# Substitutions at a nanobody–cupin interface

The target is a cupin type-2 domain-containing protein from Verrucomicrobiota.

Target sequence: MDIVNIDQAEPFRTKDGSEIRELLAHRNSSIRSQSLAEARIPIGGSTMEHYHTKAEEIYYITHGTGRMKIGQAERDVRPGDAIAIPPGQAHKLWNTGEELLRLLCCCAPAYEHDDTIITELGQA

Starting nanobody, numbered sequentially like the target: QVKLQESGGGLVQPGGSLRLSCASSVPLSGFNLFGWYRQAPGKQRELVAGINLLGKTKYADSVKGRFTISRDDAKNTVFLQMNSLTTEDTAVYYCNALRFYHIPSSDYWGQGTQVTVSS

In silico complex, binder last:
């Protein structure tokens, strides 16, 4: 039985303080067709704009508030929101709140680096 | 153990050209984004140019039309061609490689190469 508690998962951490935790994927479980990770974005932080060539993605906001952009559309997001992100759609998420923004990231097929195209080339 | 090694810096007169190289110890396809950054004395490090997995590029406004970023996957090398140099281009230039997992998950930096533009 493959069970990963988020408190036991080792984060990948960036220099702006964002964290990503791989919870379940083909690398650490019997799951093959999808992946689940948690992202944490500090106050004033954001993702980089990107899209996936194959994967569709769901973001589920668990804590904090933000602004989500997909293509030309922008919407505020809050805990309990589920966000559908089709393949090929450039997207970016900002933390616009006063606390850590936490969300689950589900990809099908599972997340792969070579499936991910960064479109925001001028920001580190 | 990813290593990035810059080369090609040096002293050049205004109006001259230099070509910087960033050799990677691993295939370039293992990263989502490469960038050249520079830091002049007393200033913050700034992005100069970037190139993604598909070869799409972007440039800082101050270098557009003068600098060209490129990649050669067979040689595991990223280049920065710098033309029409001015004294304001004097800086240490750094190569950066980024791996992305929903957020930037790892980045790698070279040691830097000095570019000095003076008459």
């Amino acid at each position: 039985m493959d069970i990963v508690n988020i408190d036991q998962a080792e984060p990948f951490r960036t220099k702006d303080g964002s964290e990503i935790r791989e919870l379940l994927a083909h690398r650490n479980s019997s799951i093959r067709s999808q992946s689940l990770a948690e992202a944490r974005i500090p106050i004033g932080g954001s993702t980089m704009e990107h899209y996936h060539t194959k994967a569709e993605e769901i973001y589920y906001i668990t804590h904090g508030t933000g602004r989500m952009k997909i293509g030309q559309a922008e919407r505020d997001v809050r805990p309990g929101d589920a966000i559908a992100i089709p393949p090929g759609q450039a997207h970016k998420l900002w933390n616009t709140g006063e606390e850590l923004l936490r969300l689950l990231c589900c990809c099908a097929p599972a997340y792969e680096h070579d499936d991910t195209i960064i479109t925001e080339l001028g920001q580190a | 153990q990813v290593k990035l090694q810059e080369s090609g810096g040096g002293l050049v007169q205004p109006g001259g050209s230099l070509r910087l190289s960033c050799a990677s110890s691993v295939p370039l396809s293992g990263f989502n984004l490469f960038g050249w950054y520079r830091q002049a004395p007393g200033k913050q490090r700034e992005l100069v140019a970037g190139i993604n997995l598909l070869g799409k590029t972007k440039y800082a406004d101050s270098v557009k039309g003068r600098f060209t970023i490129s990649r050669d996957d067979a040689k595991n090398t990223v280049f920065l061609q710098m033309n029409s140099l001015t004294t304001e281009d004097t800086a240490v230039y750094y190569c950066n490689a980024l791996r992305f997992y929903h957020i930037p998950s790892s980045d790698y930096w070279g040691q830097g190469t000095q570019v000095t533009v003076s008459s």

The structures and binding effects described here come from computation, not measurement.

## CDR2 and the tip of CDR3

The first mutant is K58->Y/H102->I. In the starting design, our initial reference, binder K58 rests on target L121 and G122, while H102 contacts target I20, C105 and Y111 and hydrogen-bonds to E57. The binder's predicted hold loosens. No reliable pose emerges, so neither substitution can be singled out.

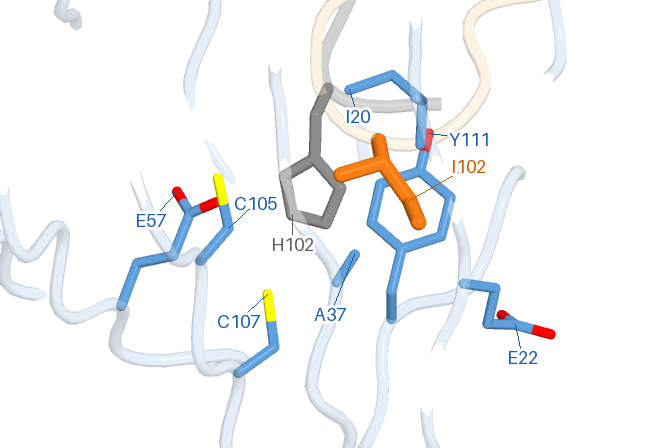
H102->I near target I20, E57 and Y111, with the old side chain gray, the new one orange and target residues blue. These views use one predicted model apiece and draw its polar contacts as dashes; a bond that most other predictions lack is treated as absent in the text.

N52->D/Y101->G alters two hydrogen-bonding residues: binder N52 bonds to the backbone of target I118, and Y101 bonds to target E22 while lying against F12, Y111 and H113. The mutant is predicted to be a much poorer binder than the reference. Its pose is uncertain, but aspartate lacks asparagine's donor group and glycine has no ring to pack, so either could hurt.

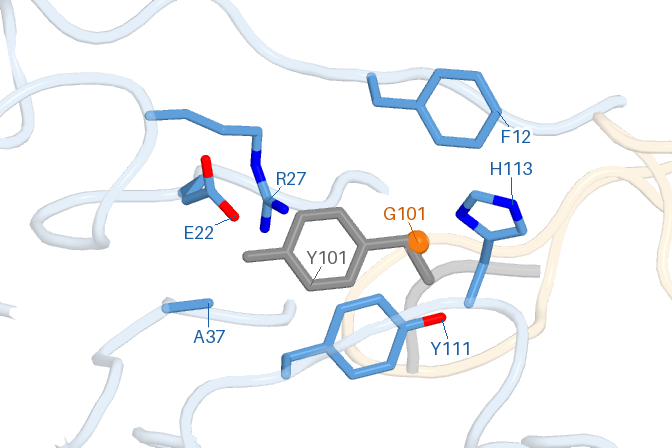
Y101->G near target F12, E22 and Y111.

L53->Q/Y101->E replaces the same tyrosine and a leucine touching target D114 and I117. For predicted binding, this is a step backward. Binder Q53 reaches the backbone of target T116 and E101 bonds to H113, but position 101 loses F12, E22 and Y111. New hydrogen bonds probably do not repay the lost aromatic packing.

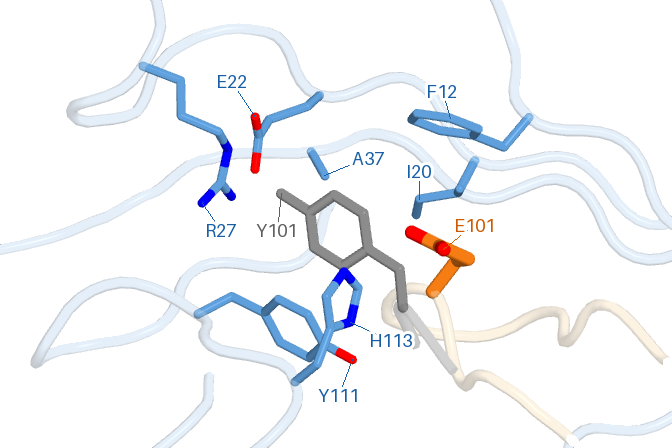
Y101->E near target F12, E22 and H113.

Consider Y101->F/S105->N, which removes the hydroxyl from binder Y101 and enlarges a serine touching target F12. Predicted binding worsens sharply. Without a dependable pose, the loss cannot be traced to either change.

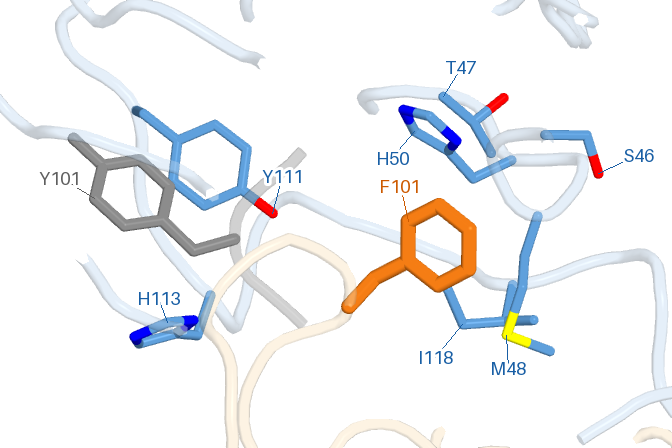
Y101->F, laid onto the earlier design's pose, near target M48, H50 and Y111.

L53->K/L54->F/I103->L changes both binder leucines on target I117, along with an isoleucine touching target T14, S18, E19 and I20. The modelled hold loosens greatly. The complex is too uncertain to show whether charge, bulk or altered branching matters.

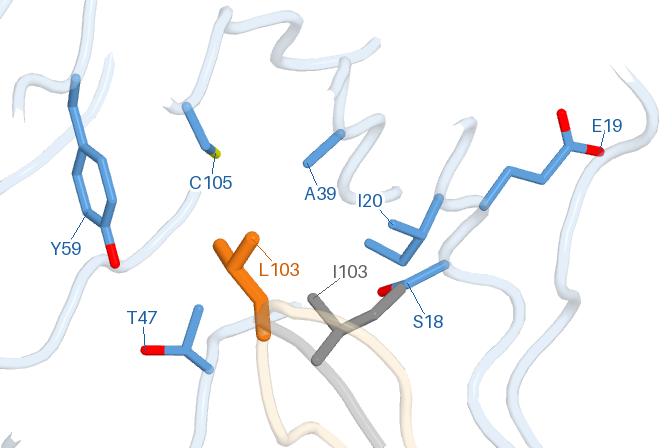
I103->L near target S18, E19 and I20.

## The flanks of the CDR3 tip

S105->T adds a methyl group to the binder serine beside target F12. This makes a better predicted binder and becomes the reference. T105 still touches F12, and binder N32 gains contact with target I118. The branched side chain may steady the loop, though the contacts alone explain little.

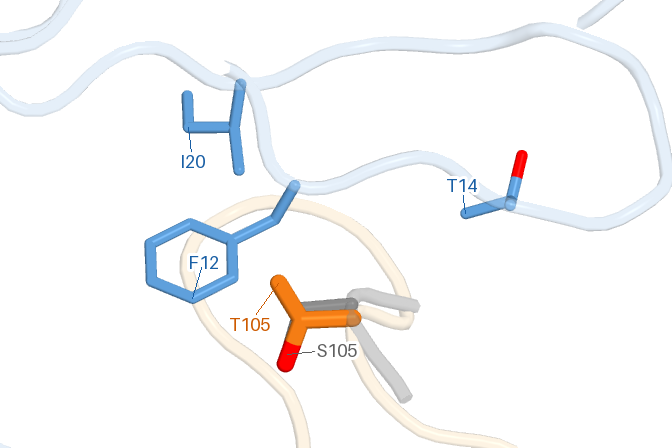
S105->T near target F12, T14 and I20.

In G30->R/N32->H/F100->L, binder G30 only grazes target H113, N32 bonds to the backbone of H113 and T116, and F100 lies against target M48, H50, T116 and I118. The computed result is a step backward. R30 adds little, H32 gains contact with H113 but loses the T116 bond, and L100 loses M48 and T116. The weaker engagement of T116 may contribute.

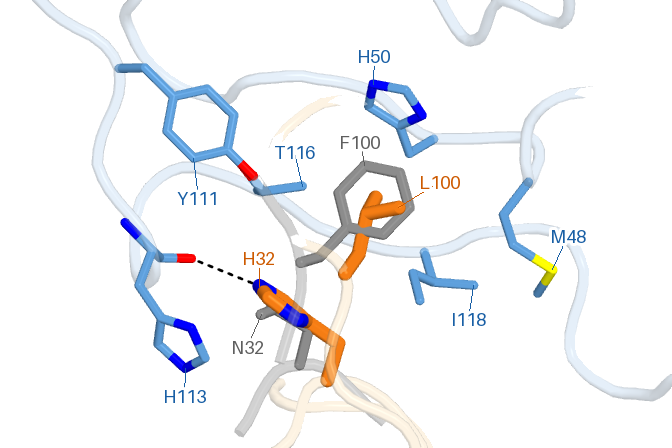
F100->L and N32->H near target H50, H113, T116 and I118.

Now take F100->M/P104->A, which changes that phenylalanine and a proline touching target T14 and M48. Predicted binding improves, and both substitutions enter the reference. Binder M100 keeps target H50, T116 and I118, while A104 meets I20. Binder H102 switches its hydrogen bond from target E57 to E22, which Y101 releases. Together, a flexible methionine and the removal of proline may let the loop settle differently.

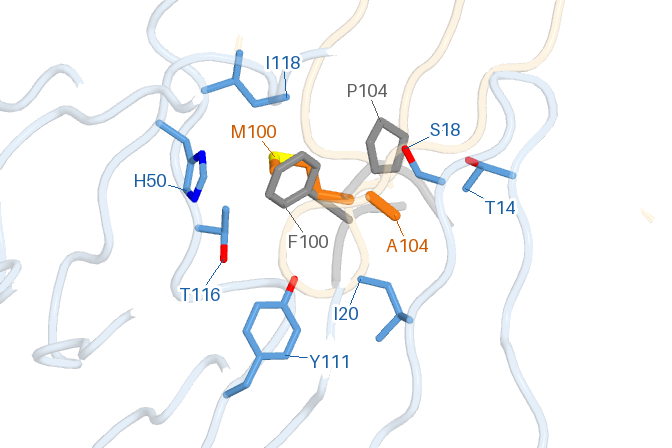
F100->M and P104->A near target I20, H50, T116 and I118.

## CDR1 and its neighbours

N32->G/Y101->A truncates two binder side chains, one bonding to target H113 and T116, the other now resting on F12 and I20. The predicted hold loosens greatly. G32 scarcely reaches target I118, A101 keeps only F12, and binder S29 loses its backbone bond to H113. Polar anchoring and packing are probably weakened together.

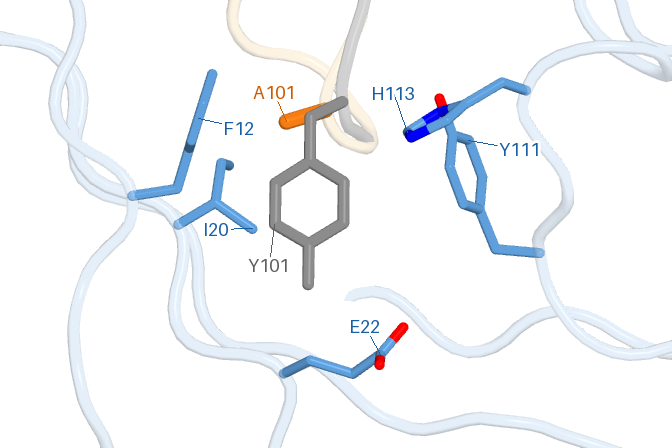
Y101->A near target F12 and I20.

S29->G/Y101->K changes that tyrosine and the serine whose backbone bonds to target H113. The mutant is a poorer predicted binder than the reference. G29 preserves the bond, which needs no side chain, but K101 loses target I20. A charged chain likely covers this nonpolar patch less well than a ring.

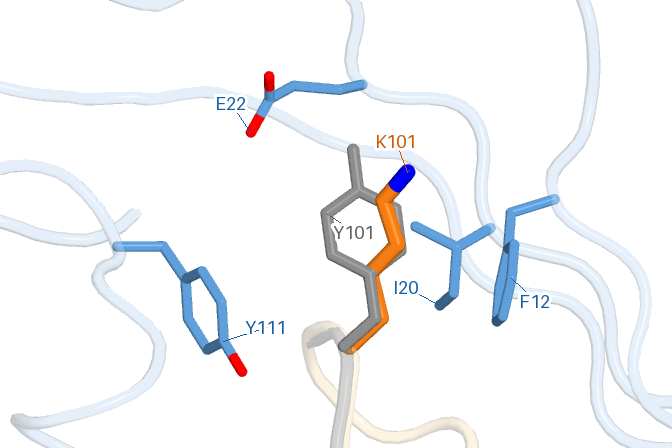
Y101->K near target F12, I20 and E22.

N32->R/L98->T/A104->P replaces the binder's hydrogen-bonding asparagine, a leucine skimming target M48 and I118, and the alanine on target I20. In predicted binding, it is a large step backward. No trustworthy pose results, although arginine may be too long for asparagine's site.

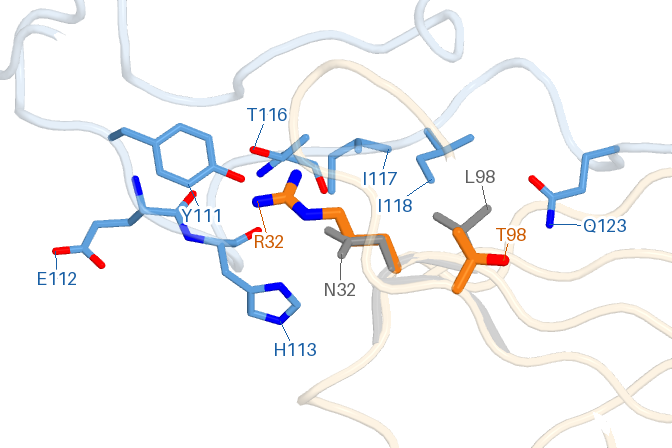
N32->R and L98->T, laid onto the earlier design's pose, near target H113, T116 and I118.

Consider K56->E/L98->I/H102->F. Binder K56 touches target L121, L98 makes only glancing contacts, and H102 sits among target I20, A37 and Y111 while bonding to E22. Predicted binding stays about the same, so the reference stands. E56 slips away from L121, I98 meets M48, and F102 keeps histidine's neighbours and backbone bond to Y111. A ring may matter more here than the E22 bond, unless the changes offset one another.

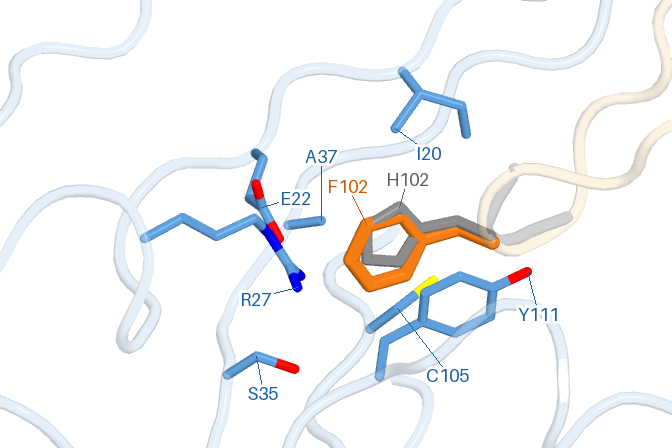
H102->F near target I20, E22, A37 and Y111.

F31->K replaces a binder residue that only brushes target H113. The computed hold loosens. K31 makes no lasting target contact, but so small a loss hardly explains the result. The phenylalanine may instead support the shape of CDR1.

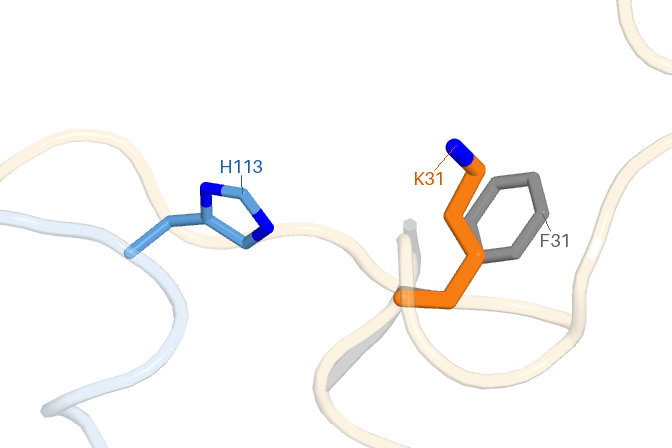
F31->K near target H113.

## CDR3 on the target's strands

Y101->F/I103->T changes the binder tyrosine on target F12 and I20 and an isoleucine now touching target A39, I41, T47 and Y59. The mutant is a better predicted binder and becomes the reference. F101 adds target E22 and Y111, T103 keeps A39 and T47, and binder M100 gains M48. The smaller residues may seat the loop more closely. Since Y101->F fares badly alongside S105->N, its effect appears to depend on context.

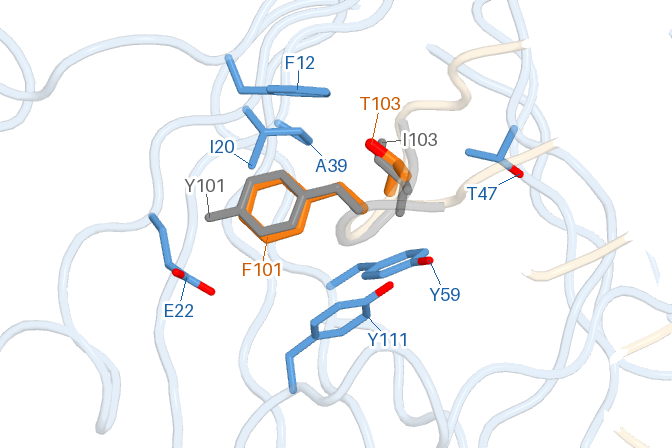
Y101->F and I103->T near target F12, I20, A39 and T47.

H102->M/T105->V replaces the binder histidine bonded to target E22 and a threonine now resting on target M48. This is a predicted step backward. Both new residues keep the packing partners, but M102 has neither a ring nor the E22 bond, and V105 lacks a hydroxyl. Any of these losses could contribute.

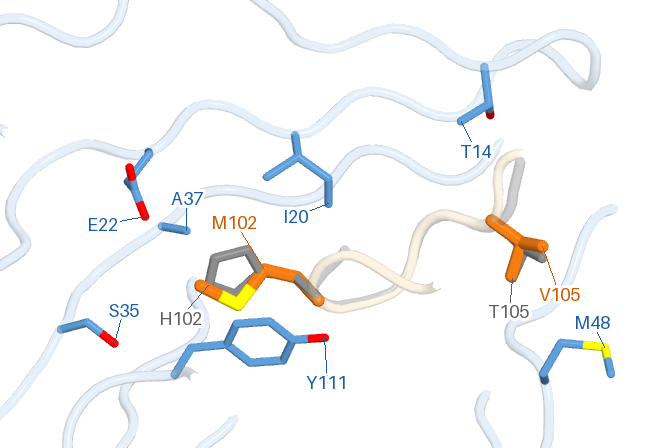
H102->M and T105->V near target I20, E22, M48 and Y111.

Next consider L54->V/K56->W/F101->W. Binder L54 touches target I117, K56 grazes L121, and F101 spans F12, I20, E22 and Y111. Predicted binding improves, and all three pass into the reference. V54 keeps I117, W56 only skims T119, and W101 extends its reach to target R27. The broader ring is a plausible cause, though it is not tested alone.

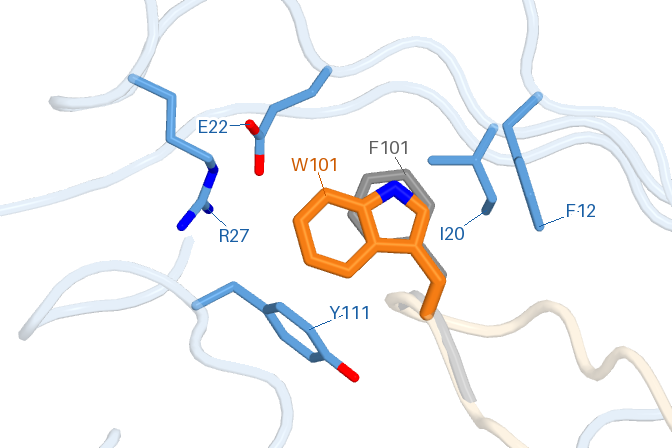
F101->W near target F12, I20, E22, R27 and Y111.

## The two sides of the interface

N32->Y replaces the binder asparagine that bonds to the backbone of target H113 and T116. The predicted hold loosens greatly. Y32 bonds to Y111 and H113 but no longer to T116, while binder G30 loses its bond to H113 and L33 leaves I118. The bulky ring probably displaces CDR1 from a site suited to a small amide.

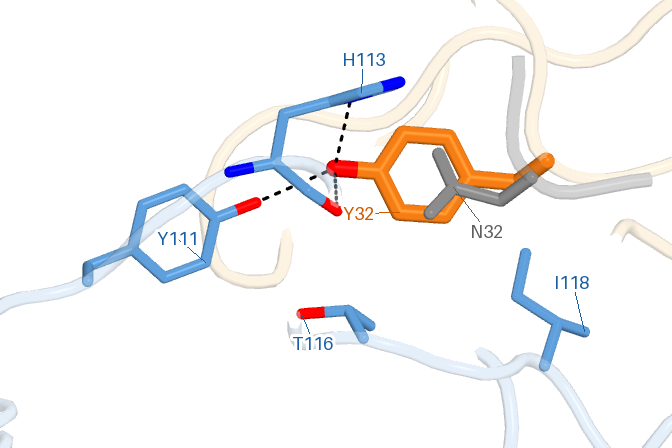
N32->Y near target Y111, H113, T116 and I118.

V54->I/A104->K enlarges the binder residue on target I117 and the one on F12 and I20. The mutant is predicted to be a much poorer binder than the reference. I54 keeps I117, and K104 spreads across target F12 to T14 and S18 to I20, bonding to the S18 backbone. Yet binder G30 and N32 each lose a bond to H113. Accommodating lysine may shift the binder at the expense of CDR1.

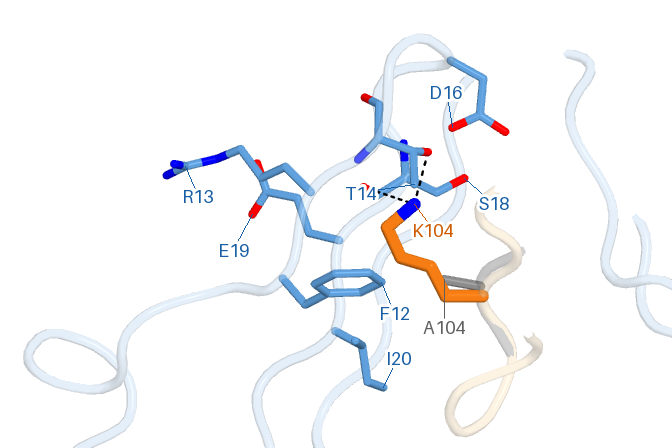
A104->K near target F12, T14, S18 and I20.

## What the target favors

The best design carries L54->V/K56->W/F100->M/Y101->W/I103->T/P104->A/S105->T. It is predicted to bind far better than the start, with a confidently modelled interface.

Final sequence: QVKLQESGGGLVQPGGSLRLSCASSVPLSGFNLFGWYRQAPGKQRELVAGINLVGWTKYADSVKGRFTISRDDAKNTVFLQMNSLTTEDTAVYYCNALRMWHTATSDYWGQGTQVTVSS

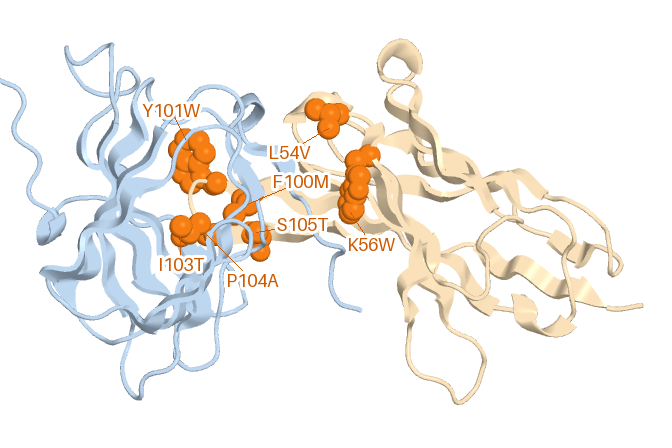
The final complex, with the target pale blue, the binder pale orange and side chains that differ from the start as orange spheres.

The predictions favor a CDR3 that packs against the target's strands. Binder position 101 suits a large aromatic residue over target F12, I20, E22 and Y111, and position 102 suits a ring beside A37. Methionine at 100 fits against target M48, H50, T116 and I118, and the binder backbone at 100 and 102 bonds to Y111. Small residues serve at 103 to 105, namely threonine, alanine and threonine. Of these CDR3 choices, only T105 is tested in isolation.

Along the target's C-terminal stretch, the models favor keeping binder N32 and N52 for their bonds to the backbone of H113, T116 and I118, with aliphatic residues at 53 and 54 against I117. Binder F31 is worth keeping despite its slight contact.

The predictions argue against replacing N32, placing tiny or charged residues at 101, or putting a long side chain at 104, although much of this evidence comes from combined substitutions. Added contacts offer no predicted benefit in the mutants that also give up CDR1's hydrogen bonds.